Antibody Fv variants against ferrous iron transport protein A

The target is bacterial ferrous iron transport protein A.

Target sequence: MKILSLNLVTSGIPHKIVEIKSGLEARKKLLAMGIHVGDAIIKLNHSRWSPVLIRNVTTRSSKIAIGQGLASKILVGDDQL

Starting antibody Fv (H: is the heavy chain, L: the light chain, each numbered sequentially from its first residue): VH: QVQLVQSGAEVRKPGASVTVSCKTSGYTFLYYAVVWVRQAPGQGLEWMGVINPLDGKTYFAQKFKGRVTLTRDTSTSTVFMELSSLRSDDTAIYYCAREIDLSENAGEDLLKMFWGQGTLVTVSS VL: DIVMTQSPLSLPVTPGEAASISCRSSQSLVNGNGNNDLDWYLQKPGQSPQLLIYLASKRATGVPHRFSGSGSGTEFTLKISRVEAEDVGVYYCMQADESYTFGQGTKVEIK

This is the structural model for those sequences.
């Protein structure tokens, strides 16, 4: 299993969140957005400067926008889904 | 329909500042960065910087650091570019553009760079 | 700053002929993922620029297959296999590694 940060991962295919490398404040933000370790997510865009857009497949969410800095702290498994 | 509508032409003297606004519509403002590019008369394109409207973070070309400021107003979906300490070689058309979504699943929206109409800024003494 | 150098700066072509534009960067454009952060844009007369190629070789959605990009590291090429009248304009390479830098532009025109 290859682990990548969310901002670098391939769009259009599901990935599993394996770790969130951030402090309490960032973890609270992610929980409020409905984002949990173990969730399957799909990255919806490919951009250099725009927010990272995802859909949480596990929770069947609408689009969630995540800043590039916060996205870089969310680690996903590249080959688990 | 995606639109970026810029404020009108400006004339300034050297040493002054100018602000160009870029009002967006037809898309979710917070989802796309806005880039700024200028083009002097008869010259090529020059990238100036970018703003992420979600968090207000900015990045600038080295040439413009210290002179350019990008801000946004999320309530009006508008980006503002201020260029200070103007020189005669700052005379150019200034463009805002929505960053493109390069994803392969963009659907019938063909890959389009959505640009403002441009704002001529003339700096003369 | 990364300097982008295009050649030729002017390229008169006959419709139906192939065209080739080169772009050289002052340093490698290979990013942390192994991709080349090099894009190609076309600015048609009186229009805003439009993206043709990203990551050196990938065509933007809706761009005709007669446009192709190649190259790696510091040397890149845009090819048009059969130029059409609608392809006239100024072509720019742009590095997108750390901050953006455009090449000088190559004016393609019908002779």
């Amino acid at each position: 299993m290859k682990i990548l940060s969310l901002n670098l991962v391939t769009s259009g295919i599901p990935h599993k969140i394996v770790e969130i490398k951030s402090g309490l404040e960032a973890r609270k933000k992610l929980l409020a957005m409905g984002i949990h370790v173990g969730d399957a997510i799909i990255k919806l865009n490919h951009s250099r400067w725009s927010p990272v857009l995802i859909r949480n497949v596990t929770t069947r969410s609408s689009k969630i926008a995540i800043g590039q800095g916060l996205a870089s702290k969310i680690l996903v498994g590249d080959d688990q889904l | 329909q995606v639109q970026l509508v810029q404020s009108g032409a400006e004339v300034r003297k050297p040493g002054a500042s100018v602000t160009v606004s870029c009002k967006t519509s037809g898309y979710t403002f917070l989802y796309y960065a806005v880039v700024w590019v200028r083009q002097a008369p008869g010259q090529g394109l020059e990238w100036m910087g970018v703003i992420n409207p979600l968090d207000g973070k900015t990045y600038f070309a080295q040439k413009f650091k210290g002179r350019v400021t990008l801000t946004r107003d999320t309530s009006t979906s508008t980006v503002f570019m201020e260029l200070s300490s103007l020189r005669s070689d700052d005379t150019a058309i200034y463009y805002c553009a929505r960053e493109i979504d390069l994803s392969e699943n963009a659907g019938e929206d063909l890959l389009k760079m959505f640009w403002g109409q441009g704002t001529l800024v003339t700096v003369s003494s | 700053d990364i300097v982008m150098t295009q050649s030729p700066l002017s390229l008169p072509v006959t419709p139906g002929e192939a065209a080739s534009i080169s772009c050289r960067s002052s340093q490698s454009l290979v990013n942390g993922n192994g991709n080349n952060d090099l894009d190609w844009y076309l600015q048609k007369p009186g229009q805003s620029p439009q993206l043709l190629i990203y990551l050196a070789s990938k065509r933007a959605t809706g761009v005709p297959h007669r446009f192709s990009g190649s190259g790696s590291g510091t040397e890149f090429t845009l090819k048009i296999s059969r130029v059409e009248a609608e392809d006239v304009g100024v072509y720019y390479c742009m590095q997108a590694d750390e901050s953006y830098t455009f090449g000088q532009g190559t004016k393609v025109e019908i002779k």

Nothing here was measured in a lab: the structures are computed models, and each variant was judged by how favorable a structure prediction model found its interface.

The first variant, H:N52Y + H:N105M, underperformed the starting design in silico by a wide margin, so neither mutation was kept. H:Asn52, in CDR-H2, had used its side chain to hydrogen-bond the backbone of the target's Trp49 while resting against Pro51. The model could not place Tyr52 reliably, nor Met105 in CDR-H3, where the original Asn had made no lasting contact. Tyr is much larger than Asn and may not have fitted at position 52, but the two mutations were not separated.

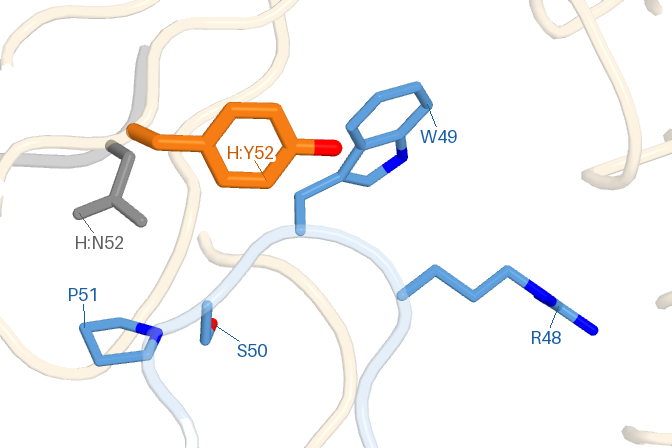
Close-up of H:N52Y, the variant laid onto the earlier design's pose, with the old side chain in gray, the new one in orange and target residues Arg48, Trp49, Ser50 and Pro51 in blue. Only one of the repeated predictions is pictured each time, with dashes for its possible hydrogen bonds; a bond that most other predictions lack is treated as absent in the text.

L:S99G, a single mutation in CDR-L3, outperformed the starting design in silico and became the running best. Ser99 had no steady contact with the target, and Gly99 only grazed Trp49. The other changes lay on the heavy chain: H:Glu99 now packed on the target's Arg48, a pairing of opposite charges, and the side chain of H:Ser103 hydrogen-bonded the backbone of Leu44. How losing one small side chain on the light chain led to this is not clear from the contacts.

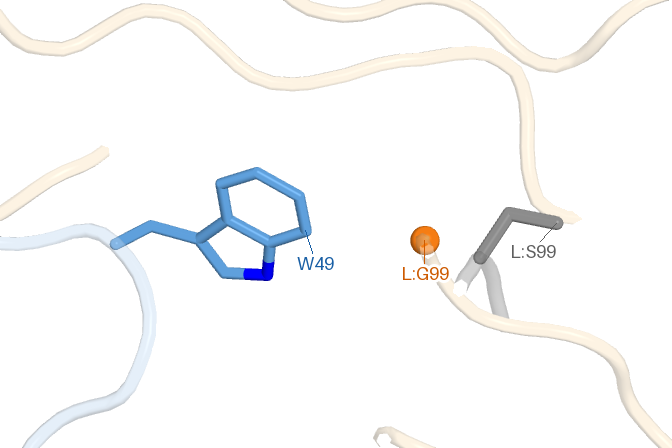
Close-up of L:S99G with target residue Trp49.

Next came H:L102V + L:N33D, which underperformed the running best in silico and was dropped. H:Leu102, in CDR-H3, had packed on the target's His46 and paired with it backbone to backbone; Val102 only brushed it. L:Asn33, in CDR-L1, had hydrogen-bonded the backbone of Leu8 through its side chain, whereas Asp33 made only faint contacts with Val9, Thr10, Ser11 and His46. H:Glu99 also gave up its hydrogen bonds to the backbones of Arg48 and Trp49, gaining one to Ser47. The smaller Val and the added negative charge could each have contributed, and this variant cannot apportion the loss.

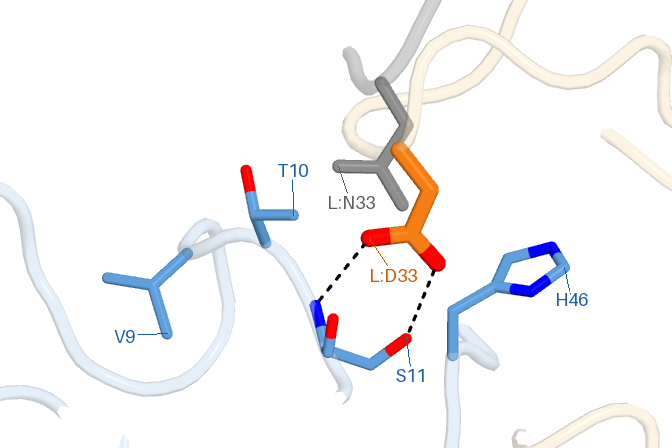
Close-up of L:N33D, the old binder laid onto the new pose, with target residues Val9, Thr10, Ser11 and His46.

L:N36S performed on a par with the running best in silico, so it was not carried forward. The position is in CDR-L1, and neither Asn36 nor Ser36 held a steady contact with the target. Swapping one small polar residue for another away from the interface would be expected to matter little.

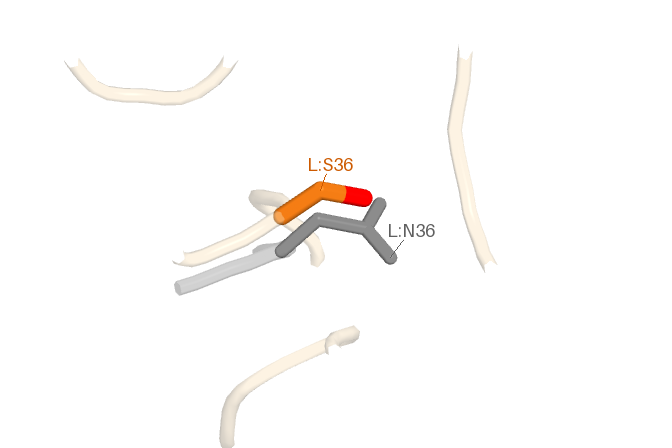
Close-up of L:N36S, where no target residue is close enough to be drawn.

The variant H:D55E + H:L102Y outperformed the running best in silico, and both mutations were carried forward. In CDR-H2, Asp55 had no steady contact, and the longer Glu55 just reached the target's Gly67. In CDR-H3, Tyr102 kept what Leu102 had: the backbone pairing with His46 and the packing against it. Tyr offers a larger, aromatic surface, which may suit His46 better, but the gain belongs to the pair until the two are tested apart.

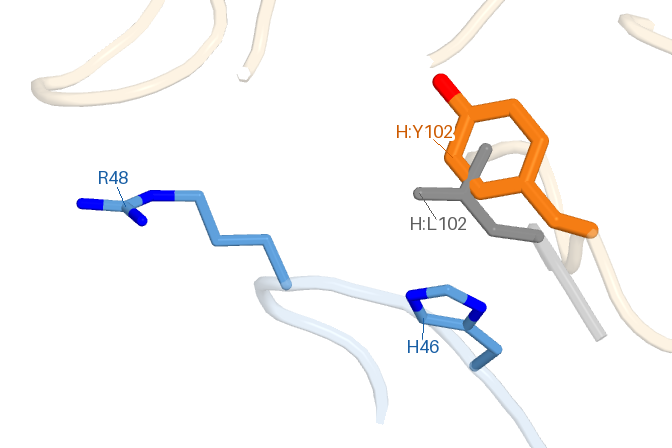
Close-up of H:L102Y with target residues His46 and Arg48.

H:Y102V, tried alone, underperformed the running best in silico by a wide margin, and Tyr102 stayed. Val102 lost both the backbone hydrogen bond and the packing on the target's His46, leaving a bare touch. H:Glu99 also stopped packing on Ser47. Val is smaller than Tyr and has no ring, so it probably left His46 poorly covered.

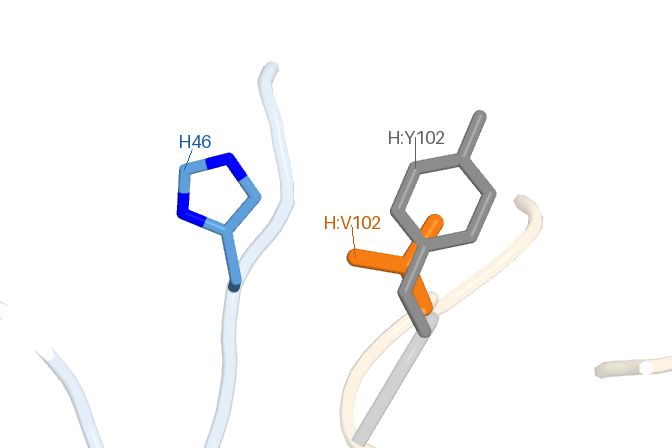
Close-up of H:Y102V with target residue His46.

With H:N52V + H:L110E, the design outperformed the running best in silico, and both mutations were carried forward. Val52 gave up Asn52's side-chain hydrogen bond to the backbone of the target's Trp49 but packed on both Trp49 and Pro51. Residue 110, late in CDR-H3, touched nothing steadily as Leu or as Glu. Elsewhere, the backbone of H:Ile100 gained a hydrogen bond to Ser47, while H:Ala33 no longer packed on Ser50. A nonpolar side chain plausibly suits the nonpolar surfaces of Trp49 and Pro51, though the share due to L110E is unknown.

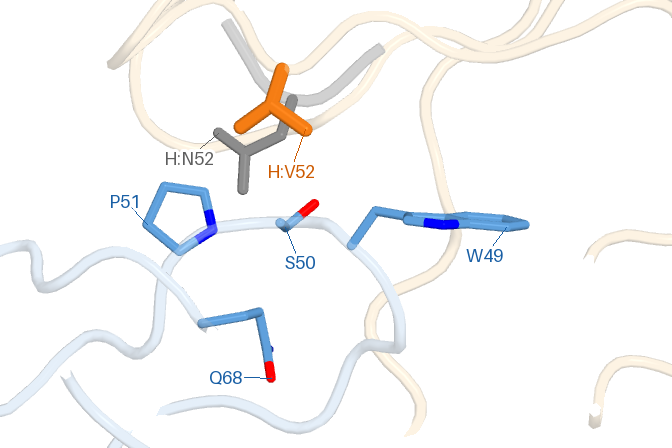
Close-up of H:N52V with target residues Trp49, Ser50, Pro51 and Gln68.

H:Y32L + H:D101Y fell far short of the running best in silico and was rejected. In CDR-H1, residue 32 grazed the target's Ser50 and Pro51 both before and after. In CDR-H3, Asp101 had packed on Asn45 and hydrogen-bonded the backbone of His46 through its side chain; Tyr101 packed on Asn45 and Ser47 without that bond. Contacts from H:Glu99 and H:Ile100 to Ser47, and from H:Ser103 to Asn45, disappeared too. Replacing a small charged side chain with a bulky aromatic one probably disturbed the loop, although Y32L may have added to the damage.

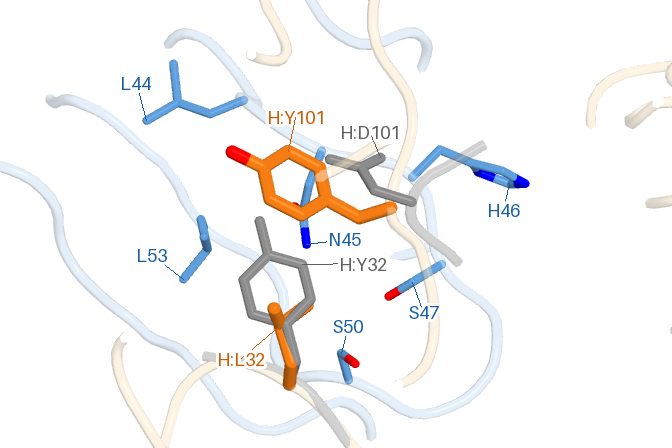
Close-up of H:D101Y and H:Y32L with target residues Leu44, Asn45, His46, Ser47, Ser50 and Leu53.

The variant H:V34I + L:N36S neither outperformed nor underperformed the running best in silico, and it was set aside. H:Val34, in CDR-H1, and L:Asn36 had no steady target contacts, and their replacements made none. H:Tyr102 was no longer seen packing on the target's His46, yet the prediction did not suffer. Both swaps are chemically mild, which fits the flat result.

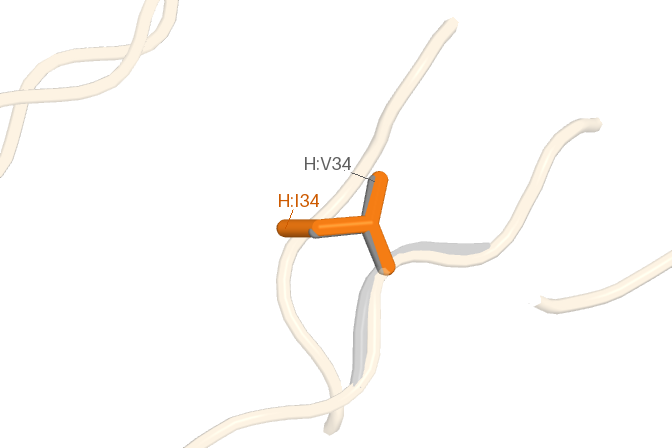
Close-up of H:V34I, where no target residue is close enough to be drawn.

L:G32K + L:N36S also came out level with the running best in silico and was not adopted. In CDR-L1, Gly32 had made no steady contact, while Lys32 packed on the target's Leu8. Ser36 again stayed clear of the target. H:Ser103 gained packing on His46 as H:Tyr102 lost its own. Leu8 offers nothing to pair with a positive charge, so the new Lys contact may be worth little.

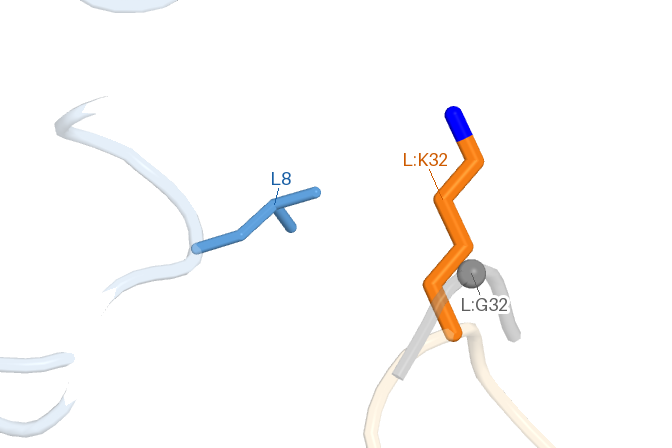
Close-up of L:G32K with target residue Leu8.

H:A33I + L:D97Q underperformed the running best in silico by a wide margin and was rejected. H:Ala33, in CDR-H1, had packed on the target's Trp49, and its backbone had hydrogen-bonded Ser50. L:Asp97, in CDR-L3, had only grazed Arg48. Neither Ile33 nor Gln97 could be placed with confidence. Ile is much bulkier than Ala and may have crowded Trp49, but this pair alone does not rule out a part for Gln97.

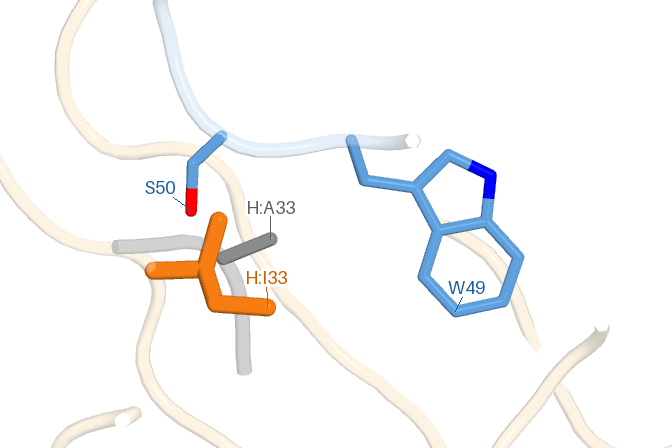
Close-up of H:A33I with target residues Trp49 and Ser50.

L:G32K on its own made no real difference in silico against the running best, and Gly32 was retained. As in the earlier pairing with N36S, Lys32 packed on the target's Leu8, where Gly32 had made no steady contact. A long, charged side chain against a nonpolar one adds contact, but apparently not a better predicted interface.

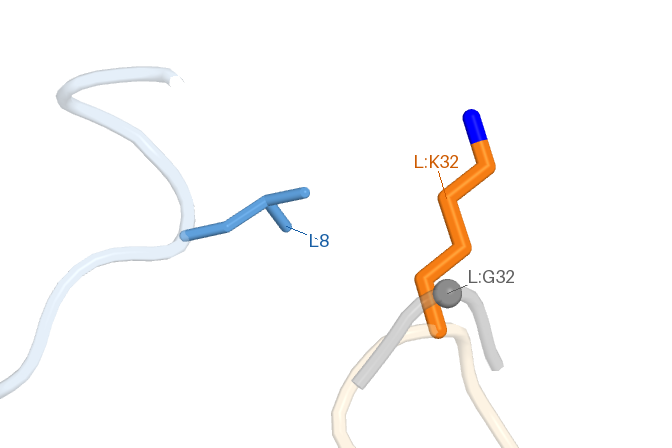
Close-up of L:G32K, tested alone, with target residue Leu8.

L:Y100A underperformed the running best in silico by a wide margin, and Tyr100 stayed. This CDR-L3 residue had packed on the target's Trp49, and the model found no reliable placement for Ala100. Removing the aromatic ring probably left part of Trp49 without a partner, since Ala is too small to replace it.

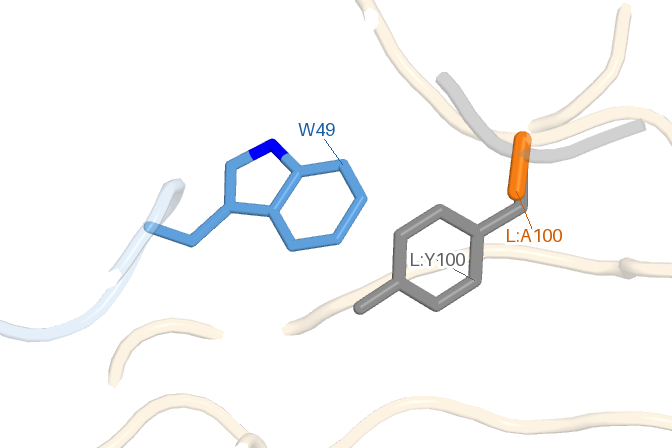
Close-up of L:Y100A, the variant laid onto the earlier design's pose, with target residue Trp49.

L:D97L held level with the running best in silico and was not carried forward. Asp97 had barely met the target's Arg48; with Leu97, the residue's backbone hydrogen-bonded Arg48. Losing a negative charge near Arg48 carried no visible penalty, so that charge was probably contributing little.

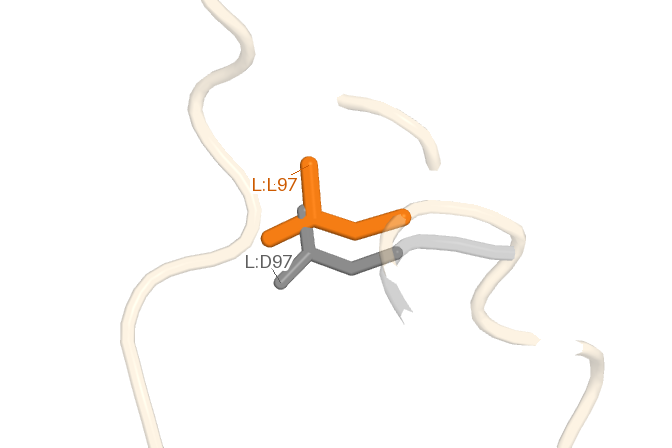
Close-up of L:D97L, where no target residue is close enough to be drawn.

H:V52A underperformed the running best in silico by a wide margin, and Val52 was kept. Where Val52 had packed on the target's Trp49 and Pro51, Ala52 only skimmed Trp49 and Ser50. The backbone hydrogen bond from H:Ile100 to Ser47 and the packing of H:Tyr102 on His46 were lost as well. Ala is probably too small to fill the space between the CDR-H2 loop and the target.

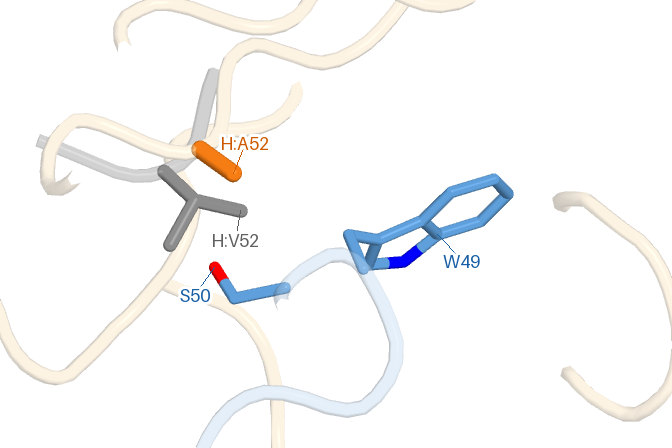
Close-up of H:V52A, the old binder laid onto the new pose, with target residues Trp49 and Ser50.

H:V35I + H:E55D performed much like the running best in silico, and neither mutation was adopted. Val35, at the end of CDR-H1, had packed on the target's Trp49, while Ile35 made no steady contact. Returning residue 55 to the original Asp removed its faint touch on Gly67. Both changes are small, and neither contact seems to have carried much weight. That hints that Tyr102, rather than Glu55, brought most of their shared gain, though V35I clouds the comparison.

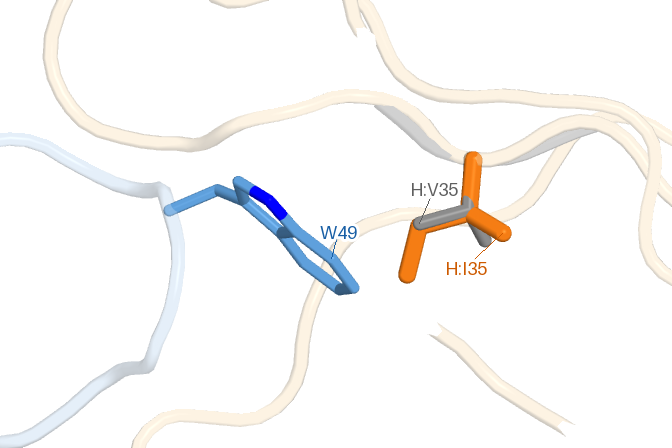
Close-up of H:V35I with target residue Trp49.

H:D101T + H:Y102H underperformed the running best in silico, and both original residues stayed. Thr101 packed on the target's Ser47 but lost Asp101's packing on Asn45 and its side-chain hydrogen bond to the backbone of His46. His102 kept both the backbone pairing and the packing on His46. Contacts from H:Glu99 and H:Ile100 to Ser47 also vanished. The losses point more toward the uncharged Thr101 than toward His102, but the two were never separated.

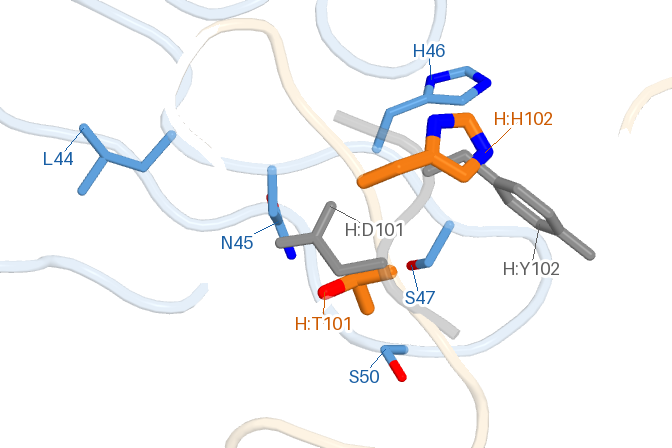
Close-up of H:D101T and H:Y102H with target residues Leu44, Asn45, His46, Ser47 and Ser50.

H:S103N matched the running best in silico and was not carried forward. Ser103, in CDR-H3, had packed on the target's Asn45. Asn103 did the same and added a side-chain hydrogen bond to the backbone of Leu44, while L:Asp37 gained packing on Arg48. Both residues are small and polar, which may be why they were interchangeable; the extra contacts brought no predicted benefit.

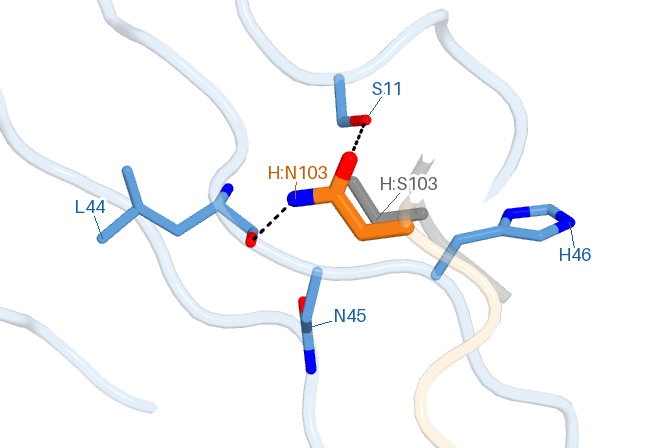
Close-up of H:S103N with target residues Ser11, Leu44, Asn45 and His46.

The overall best design therefore carries L:S99G, H:D55E, H:L102Y, H:N52V and H:L110E, and it outperformed the starting design in silico by a wide margin. Whether it binds in reality is unknown.

Final design: VH: QVQLVQSGAEVRKPGASVTVSCKTSGYTFLYYAVVWVRQAPGQGLEWMGVIVPLEGKTYFAQKFKGRVTLTRDTSTSTVFMELSSLRSDDTAIYYCAREIDYSENAGEDELKMFWGQGTLVTVSS VL: DIVMTQSPLSLPVTPGEAASISCRSSQSLVNGNGNNDLDWYLQKPGQSPQLLIYLASKRATGVPHRFSGSGSGTEFTLKISRVEAEDVGVYYCMQADEGYTFGQGTKVEIK

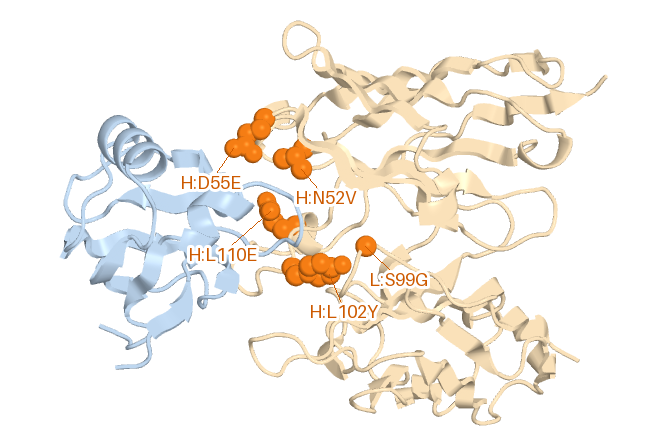
The whole final complex, with the target in pale blue, the binder in pale orange and the side chains that differ from the start as orange spheres.

The predictions favor a binder that encloses the target's Trp49 and follows the neighboring stretch from Asn45 to Pro51. At H:52 they favor a mid-sized nonpolar side chain: Val did well, Ala was clearly too small, and Tyr failed, though alongside N105M. At L:100 they favor an aromatic residue, since trimming Tyr to Ala was costly. H:33 appears to need something small; Ile failed there together with D97Q, so the case is strong but not closed.

On the His46 side, H:102 favors Tyr. Val was clearly worse, Leu was workable, and His remains unresolved. Asp at H:101 looks valuable for its side-chain hydrogen bond to the His46 backbone, as both replacements did badly, though each had company. Gly at L:99 helped by itself, for reasons the contacts do not show. H:Glu99, which hydrogen-bonds the backbones of Arg48, Trp49 and Ser50, looks central in the model but was never mutated.

Other positions were forgiving: L:32, L:36 and H:103 accepted the changes tried, as did L:97 with Leu, and H:34 and H:35 took Ile in paired variants. The things to avoid are shrinking the side chains that cover Trp49 and His46, forcing bulk into tight positions, and assuming that an added contact, such as Lys on Leu8, means better predicted binding.